# Fitting a Nanobody to a DUF4258 Protein

How does a binder grip a surface where charged side chains, which are costly to strip of water, lie beside small hydrophobic ones? This site on a bacterial DUF4258 domain-containing protein poses that problem, mixing glutamate and arginine with valine and proline.

Target sequence: MTERKISAHARAQAARRGIDEATLTRIAEQPEQVVEVRPGREVRQSRIQDPTEGKGYLVRVFVDIDAGQETVITVYKTSKIAKYWRAS

Starting nanobody (VHH): EVQLVESGGGVVQPGGSLRLSCAASGFTFRIYDMAWYRQAAGIERELIASITRNGDTKYVDSVKGRFTISRDNSENTMYLQMNSLRAEDTGLYYCARLKVYGADTNYWGQGTLVTVSS

Co-folded model of the target and the binder:
């Protein structure tokens, strides 16, 4: 089982965007989609429904994998789901 | 670095069984779809079985009912149980991590040889 670290930058970005740590961890562990940026870097992304606003968002979690170590390097939240969602 | 290492190939008589393993490293195994391909001499590599990250499986008709693909996410390992083997099953068996968006090709292992002969 690969251990996962969350960088200070990623924690700050999640806080600024209202993404709690449970949501970040869930997406990192079981994403709806994986997009490869390059060998050793990938985006793990899931659609999230905001019950208070009735509005959907895409949360994109950027993960580096090096020597069995996962590091969440940043996170991005967007209402522009169609721009990033991949048909499969 | 993505690595896929197949094992379990060998020589077996028709009607026999073999169990192949694919040990994966360098990526988060549990979130990737995986597959077995095989290649007979002089023929293009062919998909024979696939398994999604959620455990859903698909098989080509020639192996349905005889082969079972499975995965153990805690061991980062995929398996192929091959029963009722036939001479036509002879070939190199490759583990593959199926490509995701942004990737050009699958990632491949080096293959393990299965020979079905009398």
């Amino acid at each position: 089982m690969t251990e996962r670290k969350i960088s200070a930058h990623a924690r700050a970005q999640a806080a600024r965007r209202g993404i709690d740590e449970a949501t970040l961890t869930r997406i990192a562990e079981q994403p709806e989609q994986v997009v490869e940026v390059r060998p050793g870097r990938e985006v793990r992304q899931s659609r999230i429904q905001d019950p208070t606003e009735g509005k959907g968002y895409l949360v994109r979690v950027f993960v580096d994998i090096d020597a069995g170590q996962e590091t969440v390097i940043t996170v991005y939240k967007t209402s522009k789901i169609a721009k990033y969602w991949r048909a499969s | 670095e993505v690595q896929l290492v197949e094992s379990g190939g060998g020589v077996v008589q028709p009607g026999g069984s073999l169990r192949l393993s694919c040990a994966a490293s360098g990526f988060t195994f549990r979130i990737y779809d995986m597959a077995w391909y095989r290649q007979a001499a002089g023929i293009e590599r062919e998909l024979i079985a696939s398994i999604t990250r959620n455990g859903d499986t698909k098989y080509v008709d020639s192996v349905k009912g005889r082969f079972t693909i499975s995965r153990d996410n805690s061991e980062n390992t995929m398996y192929l149980q091959m029963n009722s083997l036939r001479a036509e099953d002879t070939g190199l068996y490759y583990c593959a991590r199926l490509k995701v968006y942004g990737a050009d090709t699958n990632y491949w292992g080096q293959g393990t040889l299965v020979t079905v002969s009398s």

Numbering is sequential along each chain and follows no antibody scheme. Initially, the binder's CDR1 loop lies against target Glu29, Pro31, Val34 and Arg44, while CDR3 meets the target strand bearing Val35 and Glu36. Each candidate is made from, and compared with, the best design so far, called the incumbent. All structures and binding effects are computed estimates that await experimental confirmation.

## 1. Y101F and G102A

Do Y101F and G102A together improve binding?

Result: No, predicted binding is much worse. In CDR3, Tyr101 rests against target Val35 and Arg86 and shares a backbone hydrogen bond with target Glu36, which binder Gly102 only grazes. The candidate has no reliable pose, and the two edits' effects cannot be separated here.

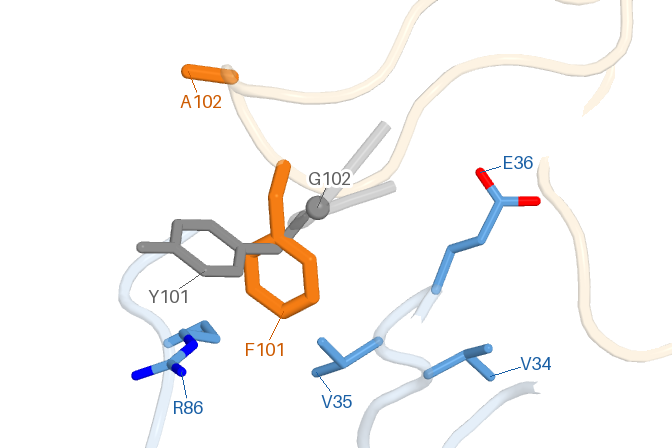
Y101F and G102A are overlaid on the incumbent's pose, with old side chains gray, new ones orange, and target Val34, Val35, Glu36 and Arg86 blue. These views use one predicted model apiece and draw its polar contacts as dashes; the discussion ignores those that don't recur across predictions.

## 2. R97K

R97K: keep or toss?

Result: Toss; modelled binding worsens sharply. Arg97 in CDR3 forms a salt bridge with target Glu36, whereas the lysine version cannot be confidently placed. Charge is conserved, so arginine's reach or forked hydrogen-bonding group probably matters.

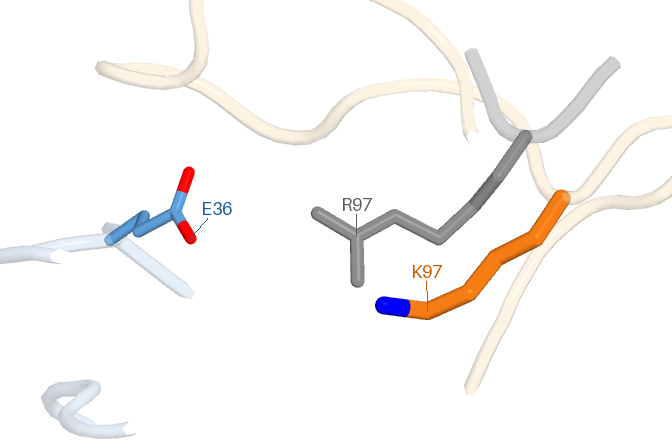
R97K is shown beside target Glu36.

## 3. I31R and Y101Q

Does the candidate with I31R and Y101Q bind more tightly than the incumbent?

Result: No; binding is predicted to be far weaker. Ile31 in CDR1 nestles against target Pro31, Val34 and Arg44. An arginine there might repel Arg44, but binder Tyr101 changes too, and no dependable structure apportions the blame.

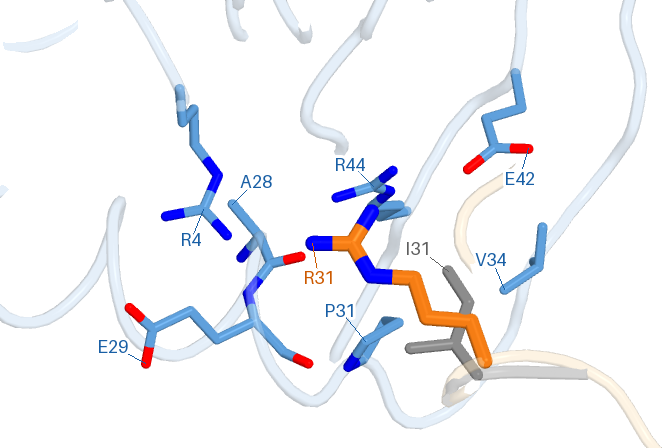
I31R is overlaid on the incumbent's pose near target Pro31, Val34 and Arg44.

## 4. Y101I

Is it correct to say that Y101I outperforms the incumbent?

Result: No; it is predicted to underperform badly. Binder Tyr101's contacts with target Val35, Glu36 and Arg86 give way to an uncertain pose. Hydrophobic character alone seems insufficient here.

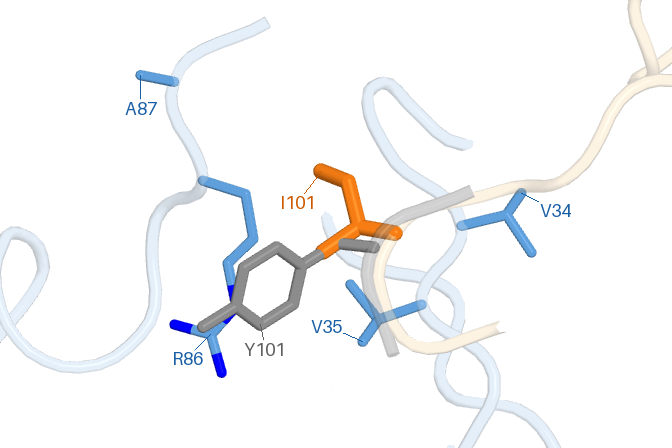
Y101I appears with target Val34, Val35 and Arg86.

## 5. Y107T

Would you expect Y107T to help the binder engage?

Result: No, it is expected to hinder engagement. Tyr107 in CDR3 hydrogen-bonds to target Glu36. Threonine also has a hydroxyl but is probably too short to deliver it, and no convincing pose emerges.

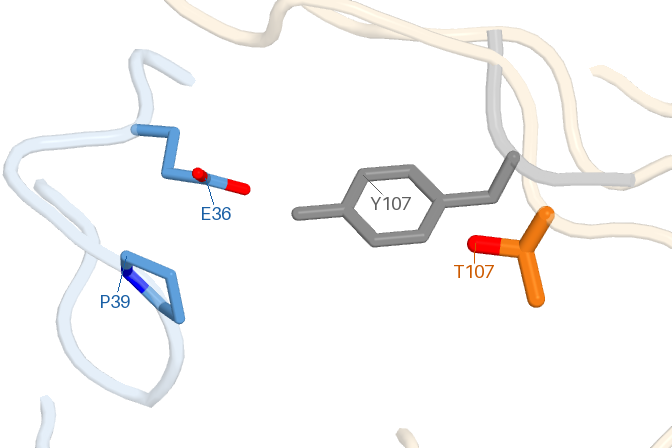
Y107T appears with target Glu36 and Pro39.

## 6. T28Y

Does T28Y improve binding to the target?

Result: Yes, predicted binding improves, making this the incumbent. Thr28 in CDR1 hydrogen-bonds to target Arg44 and Glu70; tyrosine gives up those bonds and lies against target Thr2, Glu29 and Arg44. Binder Arg30 also loses its hydrogen bond to the Glu29 backbone, but no longer sits close to target Arg4 and Arg44. Broader packing and less repulsion plausibly outweigh the lost bonds.

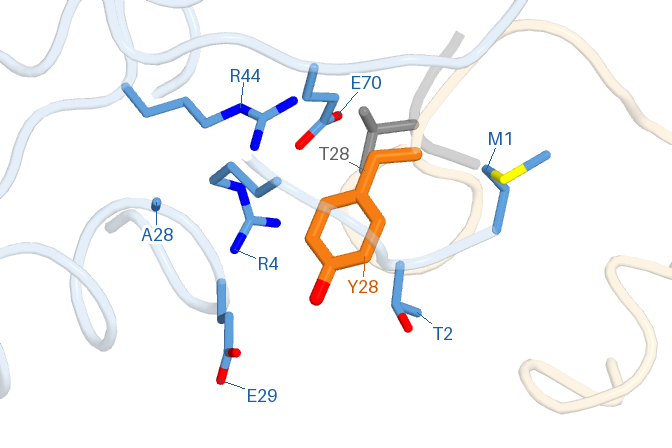
T28Y is shown among target Thr2, Glu29, Arg44 and Glu70.

## 7. Y28H and Y107G

Y28H with Y107G: keep or toss?

Result: Toss; computed binding is much worse. The binder's ring against target Thr2, Glu29 and Arg44 shrinks, and its Tyr107 hydroxyl for target Glu36 disappears. With two edits and no trustworthy pose, neither can be judged alone.

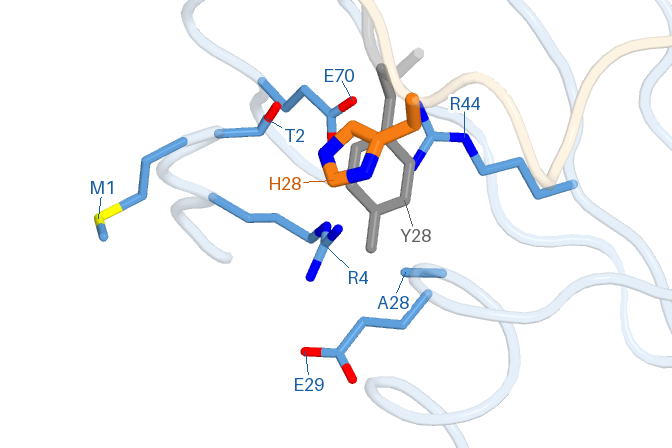
Y28H is shown near target Thr2, Glu29 and Arg44.

## 8. I31V

Does the I31V candidate bind more tightly than the incumbent?

Result: No; predicted binding is weaker. Valine still touches target Pro31 and Arg44 but trades Val34 for Glu29. Binder Tyr32 also leaves Val34, and binder Arg97 loses its salt bridge to target Glu36, suggesting that one missing carbon shifts the wider interface.

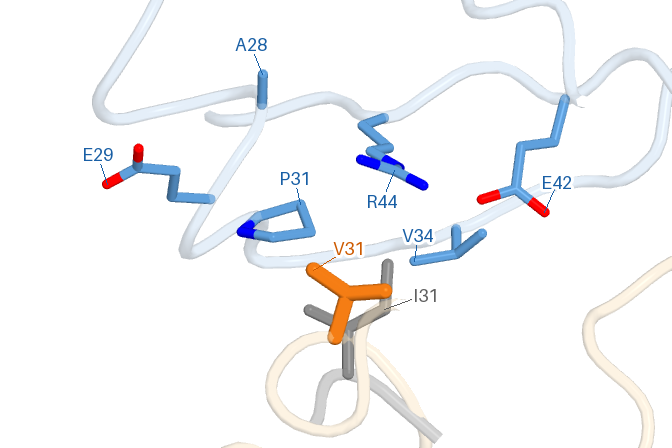
I31V appears with target Glu29, Pro31, Val34 and Arg44.

## 9. A103H

Is it fair to say that A103H outperforms the incumbent?

Result: No; it underperforms in the prediction. Ala103 in CDR3 leans on target Glu36, and so does histidine. Binder Tyr28 and Tyr107 even gain packing against target Glu70 and Glu36, respectively, so the contacts do not explain the decline.

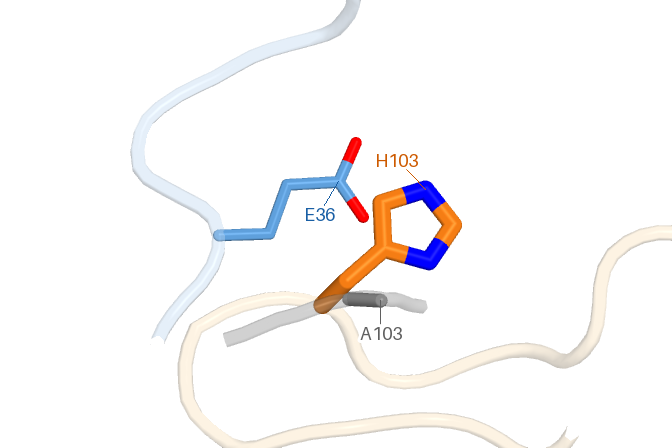
A103H is drawn beside target Glu36.

## 10. Y107T

Would you expect Y107T to help now that the binder carries Tyr28?

Result: No, it again hinders modelled engagement. Threonine makes no lasting target contact, so the hydrogen bond to target Glu36 goes, as does binder Arg97's salt bridge. The tyrosine may help hold that glutamate and arginine together.

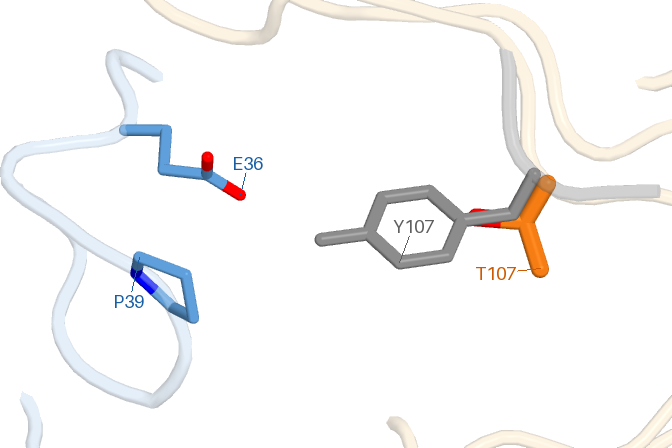
Y107T is drawn near target Glu36 and Pro39.

## 11. Y101F

Does Y101F alone improve binding?

Result: No, predicted binding falls steeply. Removing just the hydroxyl from the ring beside target Val35 and Arg86 leaves no reliable pose. Binder Tyr101 bonds to target Glu36 through its backbone, so the contacts leave this sensitivity unexplained.

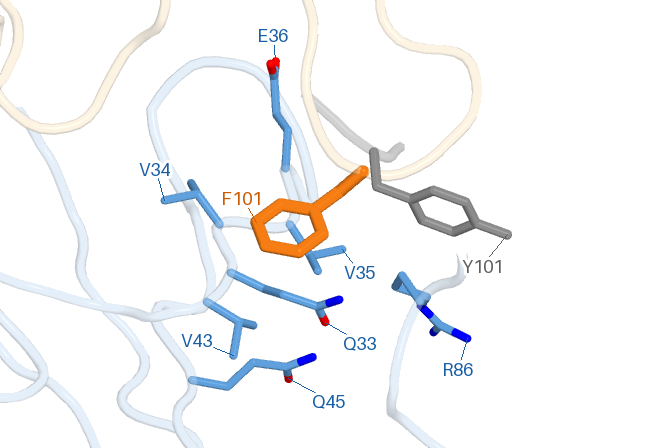
Y101F is overlaid on the incumbent's pose beside target Val35, Glu36 and Arg86.

## 12. R97N

R97N: keep or toss?

Result: Toss; computed binding worsens greatly. Short, neutral asparagine cannot reproduce the salt bridge to target Glu36, and the binder's placement becomes uncertain. Together with R97K, this suggests that both charge and geometry matter.

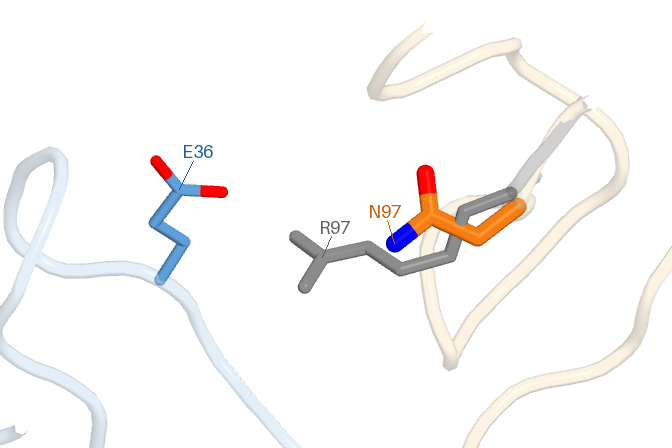
R97N is overlaid on the incumbent's pose beside target Glu36.

## 13. I31Y

Does the I31Y candidate hold the target more tightly?

Result: No; its predicted hold is far weaker. Tyrosine may be too bulky for the space isoleucine fills among target Pro31, Val34 and Arg44, though there is no dependable pose to confirm this.

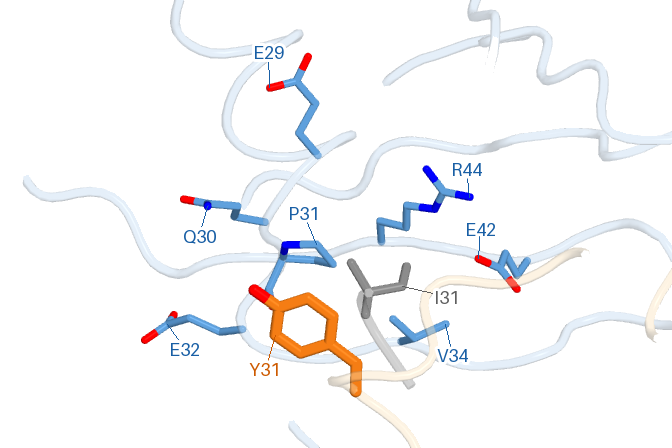
I31Y is shown among target Pro31, Val34 and Arg44.

## 14. I31P

Is it correct to say that I31P outperforms the incumbent?

Result: No; it is predicted to underperform. Proline retains target Pro31 and Arg44 but loses Val34. Binder Arg30 gains a salt bridge to target Glu29, yet binder Arg97 and Arg53 lose their links to target Glu36 and the Pro31 backbone, respectively. As with valine, a smaller residue seems to disturb distant contacts.

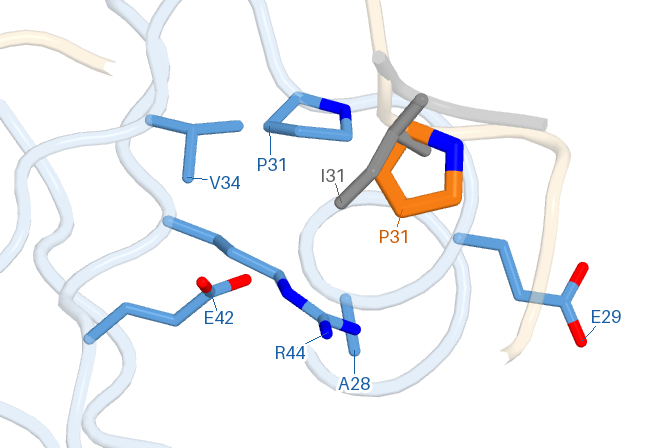
I31P appears with target Glu29, Pro31, Val34 and Arg44.

## 15. I31L and Y107D

Would you expect I31L with Y107D to help engagement?

Result: No, the pair is expected to hinder it severely. Leucine changes the shape offered to target Pro31 and Val34, while aspartate replaces a hydrogen-bond donor to target Glu36 with a like charge. Either could explain why no convincing pose emerges.

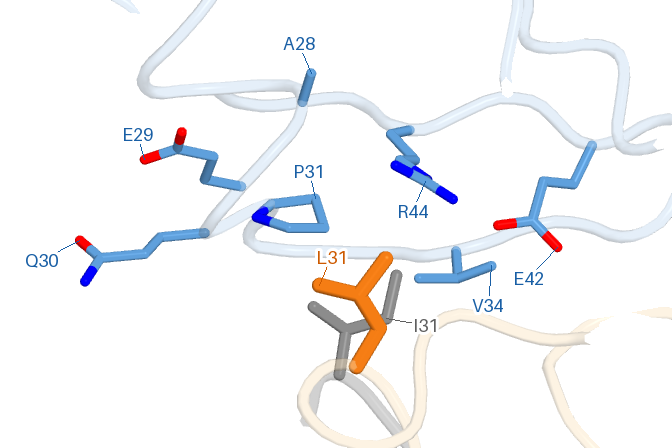
I31L is overlaid on the incumbent's pose near target Pro31, Val34 and Arg44.

## 16. Y28F

Does Y28F improve binding to the target?

Result: No, the predicted effect is roughly neutral, and the incumbent stays. Phenylalanine keeps target Thr2 and Glu29 but loses Arg44, while binder Arg30 gains a salt bridge to Glu29. The hydroxyl appears dispensable here.

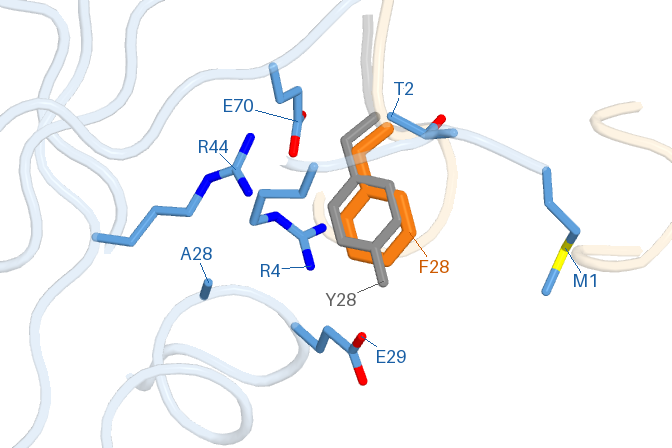
Y28F is drawn with target Thr2, Glu29 and Arg44.

## 17. Y101A

Y101A: keep or toss?

Result: Keep; modelled binding improves, and Ala101 joins Tyr28 in the incumbent. Alanine preserves the contacts with target Val35 and Arg86 and the backbone bond to Glu36, against which binder Tyr107 now also packs. The ring is apparently unnecessary, though why tyrosine is tolerated when phenylalanine and isoleucine are not remains unclear.

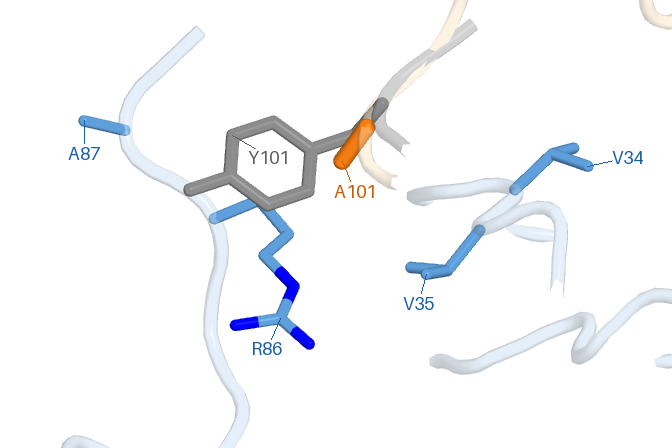
Y101A is shown with target Val34, Val35 and Arg86.

## 18. Y28D

Does the Y28D candidate bind more tightly than the incumbent?

Result: No; computed binding is far weaker. The ring lying against target Thr2, Glu29 and Arg44 is gone, and the pose is uncertain. Aspartate probably offers too little surface and may be repelled by target Glu29 and Glu70.

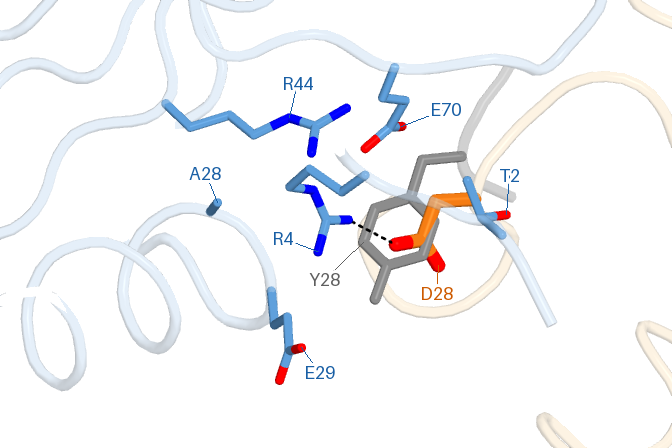
Y28D appears among target Thr2, Glu29, Arg44 and Glu70.

## 19. G26N and Y28H

Is it fair to say that G26N with Y28H outperforms the incumbent?

Result: Yes; it is predicted to bind better, and both edits are kept. In CDR1, Gly26 only brushes target Ile65, whereas Asn26 rests on target Ala67. Binder His28 still packs against target Glu29 and Arg44 and adds hydrogen bonds to target Thr2 and the Glu29 backbone. These gains may outweigh losses elsewhere, including binder Arg53's bond to the target Glu32 backbone, but neither edit can be credited alone.

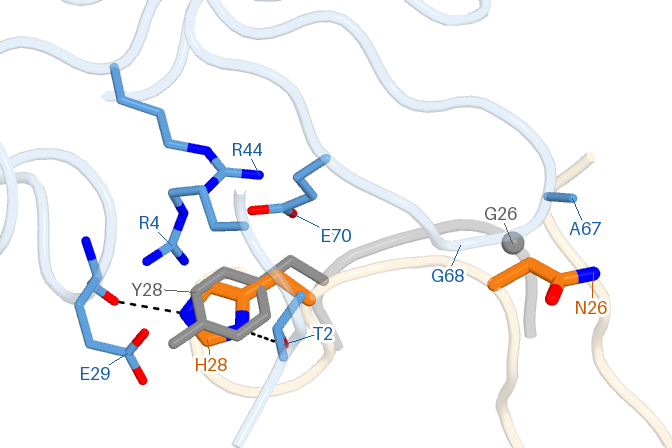
G26N and Y28H are shown with target Thr2, Glu29, Arg44 and Ala67.

## What this target wants

The best design carries G26N, T28H and Y101A, and is predicted to bind far better than the start.

Final sequence: EVQLVESGGGVVQPGGSLRLSCAASNFHFRIYDMAWYRQAAGIERELIASITRNGDTKYVDSVKGRFTISRDNSENTMYLQMNSLRAEDTGLYYCARLKVAGADTNYWGQGTLVTVSS

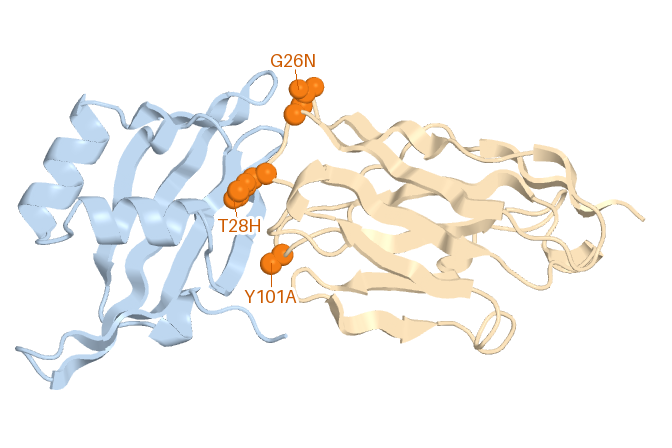
The final complex shows the target in pale blue, the binder in pale orange, and side chains that differ from the start as orange spheres.

The predictions favor a CDR3 organized around target Glu36: Arg97 supplies a salt bridge, Tyr107 a side-chain hydrogen bond, and position 101 a backbone hydrogen bond. Alanine is the best residue tried at binder positions 101 and 103.

In CDR1, they favor Ile31 against target Pro31, Val34 and Arg44, and an aromatic ring at position 28 against target Glu29, with histidine doing best when paired with binder Asn26.

On the binder, they argue against aspartate at 28, smaller or bulkier residues at 31, phenylalanine or isoleucine at 101, and shorter side chains at 97 and 107, even ones that retain the charge or hydroxyl.